# Editing a minibinder against the copper chaperone PCu(A)C

A methionine on an exposed strand, flanked by histidines and other methionines, marks the binding site on the target, the copper chaperone PCu(A)C from Gammaproteobacteria.

Target sequence: MLKMFRLVMVLFAASYTALAGAADMGAMVMHPWVREAPPTAAALGAFMVLQNHGAKPLVLVGAESAAAGEVQLHRTVMADGMAKMIRQNSIEIPAGGQVEFKPGDYHLMLMKPKQVLKAGDKVGITLKFKDGSSLPATFEVRAGMAMPMNHGNMHSGH

Starting 89-residue minibinder: EEEEEEEEEELKKKEIEKKAKMLLKLFKEAEKEPDKEKRDYLLFFVYELFYESGELAKEVYKKLEEEVKKGGENPFIKEFLKDTKSWLQ

Predicted starting complex, target first:
Amino acid sequence: MLKMFRLVMVLFAASYTALAGAADMGAMVMHPWVREAPPTAAALGAFMVLQNHGAKPLVLVGAESAAAGEVQLHRTVMADGMAKMIRQNSIEIPAGGQVEFKPGDYHLMLMKPKQVLKAGDKVGITLKFKDGSSLPATFEVRAGMAMPMNHGNMHSGH
Amino acid sequence: EEEEEEEEEELKKKEIEKKAKMLLKLFKEAEKEPDKEKRDYLLFFVYELFYESGELAKEVYKKLEEEVKKGGENPFIKEFLKDTKSWLQ
């Protein structure tokens, strides 16, 4: 009986350690993309699905990119019958949940682009969280009419 | 089938007019906005709304062209039409 109890405690401790590790690695960026804009654009929009697989809420408070002078958090809202952009100080991602950044809703805004970005280019953006952690991601620049995902019927593309 | 096709075309026409009105309103706000950063936000939002037009983008573009032809002197509409023409075709 005492030996079986010690074995159960060891298995429980190992399982507990694995769960804690998974919770710490819970933030993921899915389908990251930047919408291409004219070469003279003062800002570009970036989009993604930010997932939180962890056990506690995650609070996005900023972002940085070498491709821009500044990255801001924004949301499009309807006010007075017209869509408006509202700068966000933070965006909470619920534990076990996600927040979609999409045209007409939440987005990252790359201010003062440092180079002309064309469809197919890659842009590094590092997300900054309230707890001091960071999450780097690579965003792909897409043509303005393109959507971020496609399973593709690639065989018709010869 | 004929009734459904006419209803679908009427909905598309209303959506095109709604999108064009929203874009024209944003262009007017941008023309009146003295702060460059706020103007840049308005014009960025013009691009966002235009791209959300999807398959209607050509018809929305044509509505904006009609505004310029009526003697509209808004420089932001003219620049927008120049910048986006190649993306349609």

That methionine, target M85, lay against the binder's second helix. All structures and outcomes here are computed predictions, untested by experiment. Each round edited the template, meaning the best design so far.

## Round 1

F44→L changed a helix 2 residue whose ring rested on target A43, L44, G45, M85, H107 and M109. Predicted binding was weaker. The variant could not be placed reliably, but leucine probably filled this hollow less completely than the broad, flat ring.

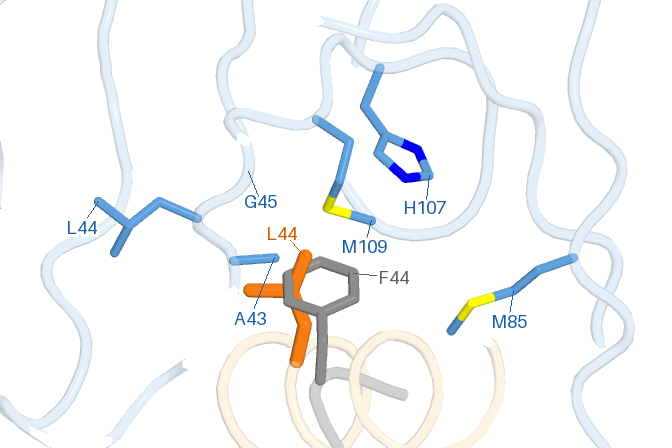
F44→L beside target G45, M85, H107 and M109, with the old side chain gray, the new one orange and target residues blue. Throughout, dashed lines are the polar contacts of just the one model drawn; the discussion ignores those that don't recur across predictions.

## Round 2

E37→K + F44→I + E48→K paired another replacement of that ring with two charge reversals on helix 2. Binder E37 had grazed target Q72 and M111, while E48 formed a salt bridge with target R35. The modelled interaction got much weaker, leaving no dependable pose. Losing the ring and putting lysine near arginine could both have contributed.

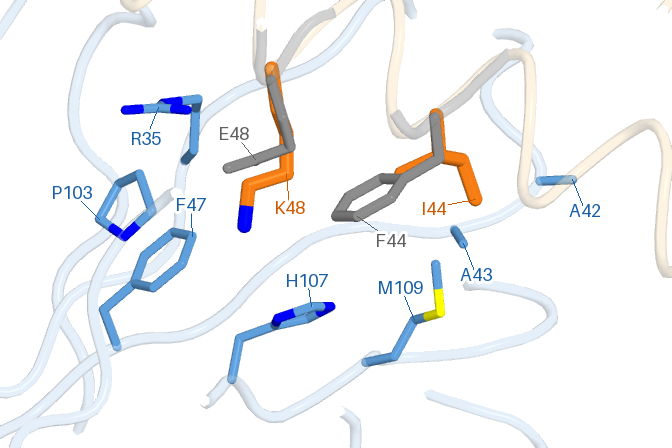
F44→I + E48→K, overlaid on the template's pose, near target R35, F47 and H107.

## Round 3

In Y41→F + Y51→K + W87→Y, the first edit altered a tyrosine that hydrogen-bonded to target Q72 and touched H74, M109 and M111. Binder Y51 had met target R35, G144 and M145, and W87, on helix 4, covered target A37 and P38. The variant was predicted to bind more weakly. Its placement was uncertain; the missing hydroxyl at 41 or a positive charge near target R35 may explain the loss.

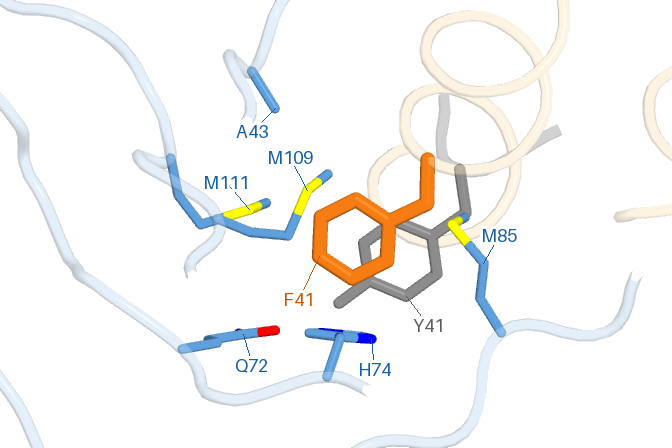
Y41→F with target Q72, H74, M109 and M111.

## Round 4

D40→I + Y51→Q + W87→Y replaced an aspartate lying against target A42, along with the aromatics beside target R35 and P38. Predicted binding was stronger, and this became the template. Binder I40 reached target M111 as well as A42, Q51 kept the tyrosine's neighbours while hydrogen-bonding to target R35, and Y87 touched target P38 and M145. Added nonpolar contact and the hydrogen bond plausibly helped, though no edit was isolated.

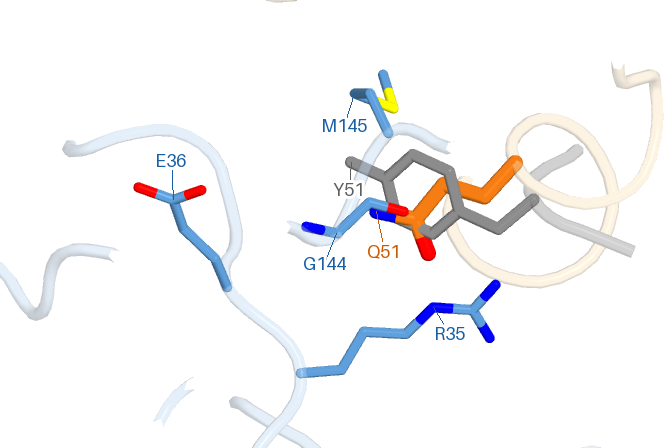
Y51→Q with target R35, E36, G144 and M145.

## Round 5

M22→I + F44→L + Y87→F changed a helix 1 residue lacking steady target contact, the ring over target G45, and the tyrosine against target P38 and M145. The design was predicted to bind far more weakly. No reliable pose emerged. The result echoed round 1, although the other edits may have added to the loss.

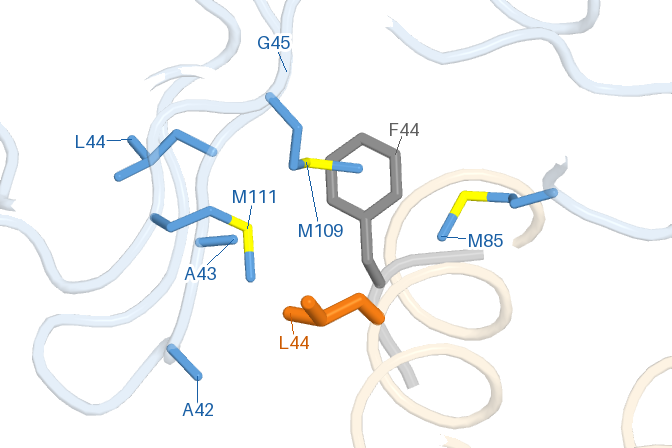
F44→L amid target A43, L44, G45, M85 and M109.

## Round 6

Before L26→K + I40→L + F44→H, binder L26 on helix 1 touched target M82, I40 touched target A42 and M111, and F44 filled its hollow. Predicted binding was much weaker, and the new contacts could not be established. Lysine and histidine probably brought too much polarity to largely nonpolar surfaces.

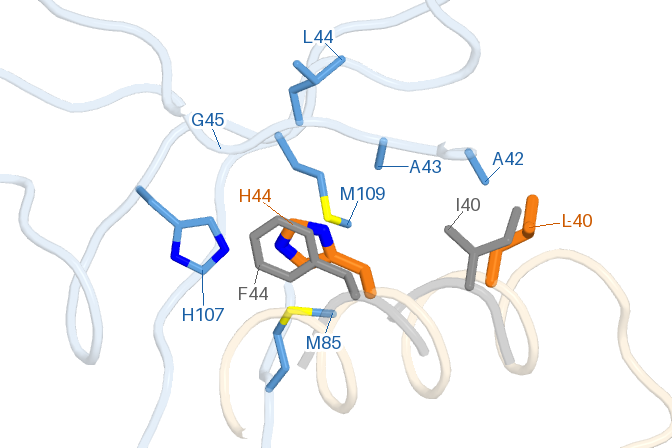
F44→H + I40→L near target A42, G45, M85 and H107.

## Round 7

Y41→W + F45→W + E55→Y enlarged two helix 2 rings and altered a loop residue with no lasting target contact. Binder Y41 had bonded to target Q72, and F45 lay on target T76, A83 and M85. The modelled interaction became far weaker. No trustworthy pose was found, but two tryptophans may have crowded the surface around target M85.

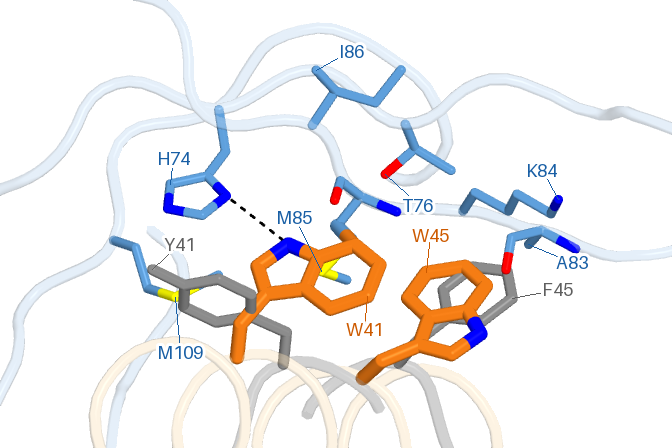
Y41→W + F45→W with target H74, T76, A83 and M85.

## Round 8

K25→M + F44→Y + E48→K involved a helix 1 lysine against target M82, the ring in the hollow, and a glutamate now touching target P103. This variant was predicted to bind much more weakly, and its position was unresolved. The hollow may not accommodate a hydroxyl, and target R35 may have repelled the new lysine.

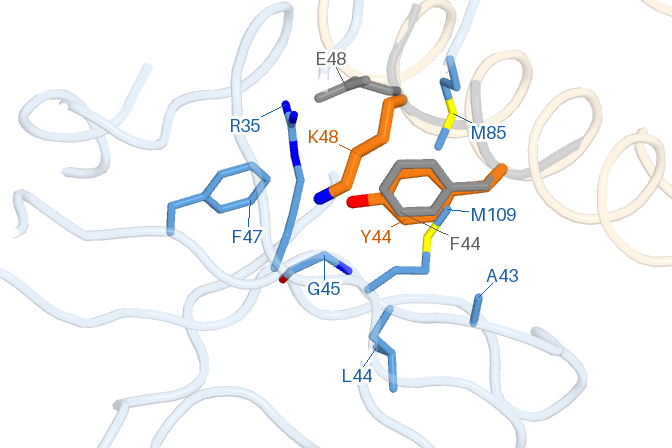
F44→Y + E48→K, superimposed on the template's pose, near target R35, G45 and M85.

## Round 9

Y41→T + E52→Q exchanged the tyrosine spanning target Q72, H74 and nearby methionines, plus a glutamate that only brushed target R35 and P103. Predicted binding weakened. There was no convincing pose, but threonine was probably too short to replace the tyrosine's packing and hydrogen bond.

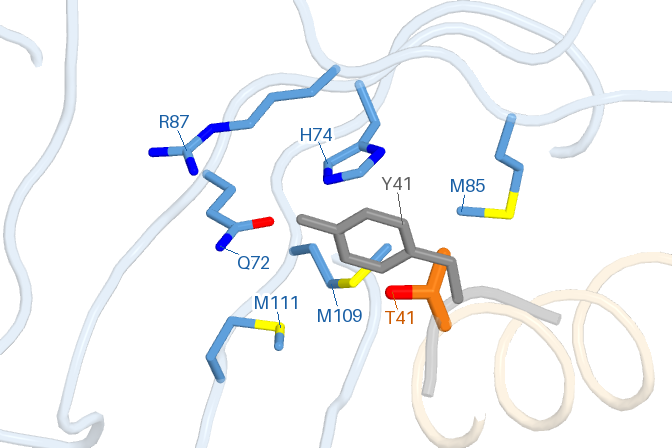
Y41→T with target Q72, H74, M85 and M111.

## Round 10

E1→S + K36→E changed the binder's first residue and a helix 2 lysine, neither in steady contact with the target. The modelled interaction got stronger, and both edits entered the template. Binder S1 still had no partner, whereas binder E36 formed a salt bridge with target K112. Turning a possible repulsion into an attraction is the likelier explanation, though the edits were not separated.

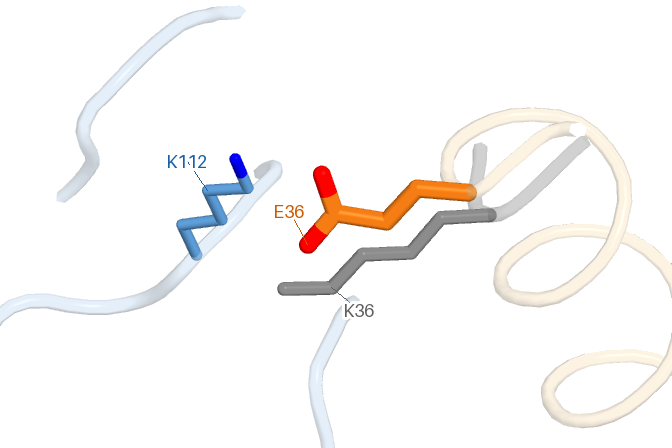
K36→E beside target K112.

## Round 11

F45→L, made alone, replaced the ring lying across target T76, A83, K84 and M85. The design was predicted to bind more tightly and became the template. Leucine lost target T76 but kept the other contacts. Those contacts do not explain the gain; perhaps a smaller hydrophobic side chain let the helix settle better.

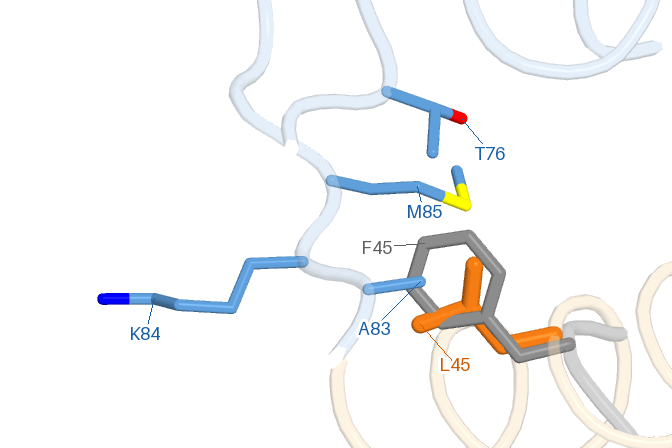
F45→L against target T76, A83, K84 and M85.

## Round 12

I40→R + Q51→I swapped the isoleucine on target A42 and M111 and a glutamine then hydrogen-bonded to the backbone of target G144. Predicted binding was weaker. Both new residues kept the old neighbours, and R40 bonded to the backbone of target A42, but I51 made no hydrogen bond. Losing that bond, or placing charge on a nonpolar patch, may have outweighed the new one.

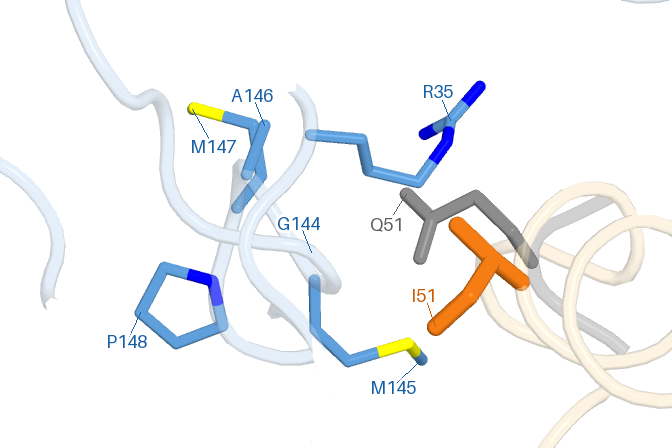
Q51→I with target R35, G144 and M145.

## Round 13

Of the positions in A20→V + V46→A + D83→A, only the last, on helix 4, steadily met the target, touching its P38 and hydrogen-bonding to its T40. The modelled interaction strengthened, and all three edits were carried forward. Binder A83 still touched target P38, while binder E79 took over bonding to T40. That exchange may have helped, as might internal repacking by V20 and A46, which stayed off the interface.

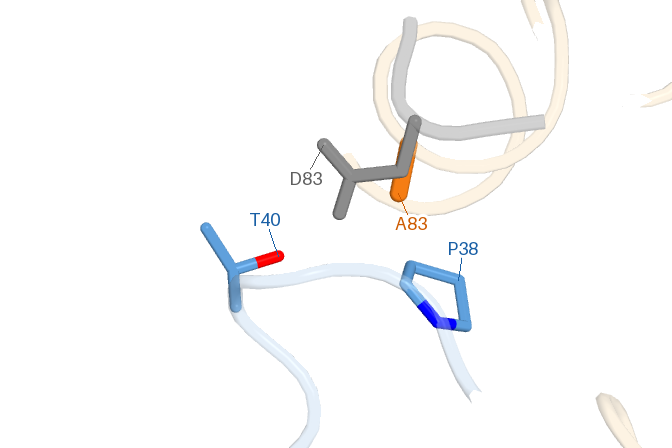
D83→A beside target P38 and T40.

## Round 14

L26→V + E36→L + E55→L altered the leucine on target M82, the glutamate paired with target K112, and an unengaged loop residue. The variant was predicted to bind more weakly. Binder V26 only skimmed M82, and the K112 bridge vanished, as did links from binder E37 to target R87 and binder E79 to target T40. New packing by binder L55 on target P148 and binder E29 on M82 apparently failed to compensate.

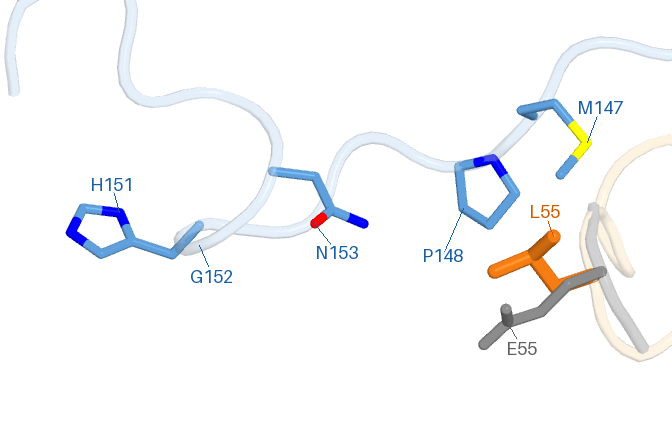
E55→L near target M147, P148 and H151.

## Round 15

I40→E + L45→A + A46→I changed three helix 2 residues: the first touched target A42 and M111, the second target A83, K84 and M85, and the third had no steady partner. Predicted binding was far weaker. Binder E40 lost M111, A45 scarcely reached the target, and I46 remained unengaged. The links to target K112 and T40 also disappeared, suggesting that poorer hydrophobic packing loosened the wider interface.

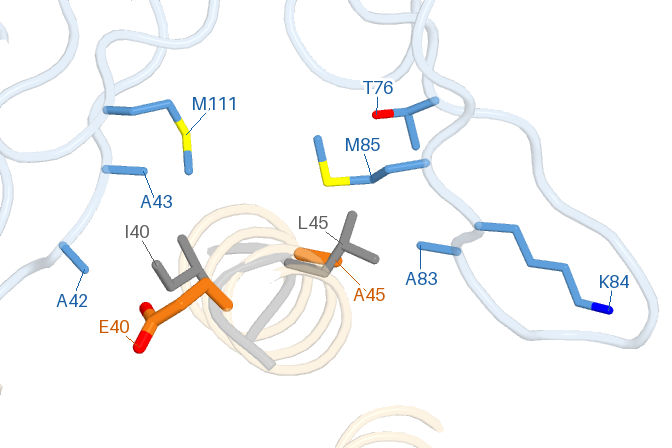
L45→A + I40→E with target A42, A83, M85 and M111.

## What the target wants

The best design came from round 13 and was predicted to bind far more tightly than the start, with a confidently modelled interface. It carried E1→S + A20→V + K36→E + D40→I + F45→L + V46→A + Y51→Q + D83→A + W87→Y.

Final sequence: SEEEEEEEEELKKKEIEKKVKMLLKLFKEAEKEPDEEKRIYLLFLAYELFQESGELAKEVYKKLEEEVKKGGENPFIKEFLKATKSYLQ

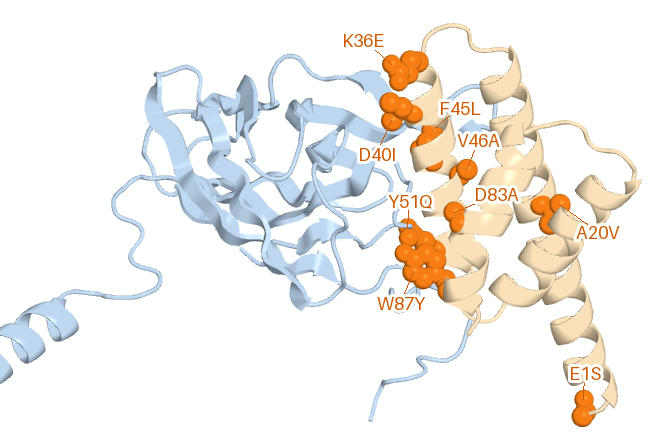
The final complex, with the target pale blue, the binder pale orange and side chains differing from the start as orange spheres.

The predictions favor a hydrophobic face on binder helix 2 against the target's methionine-rich strands: isoleucine at 40, tyrosine at 41, phenylalanine at 44 and leucine at 45. Only 44 and 45 were edited alone, so the other preferences are less certain.

Around that core, they favor polar partners: binder E36 for target K112, binder E48 and E52 for target R35, a hydrogen-bonding glutamine at 51, and binder E79 for target T40. Binder L26 and Y87 add packing on target M82 and P38, respectively. The predictions argue against replacing F44 or Y41, using very large or very small side chains at 45, putting charge at 40, or placing lysine near target R35.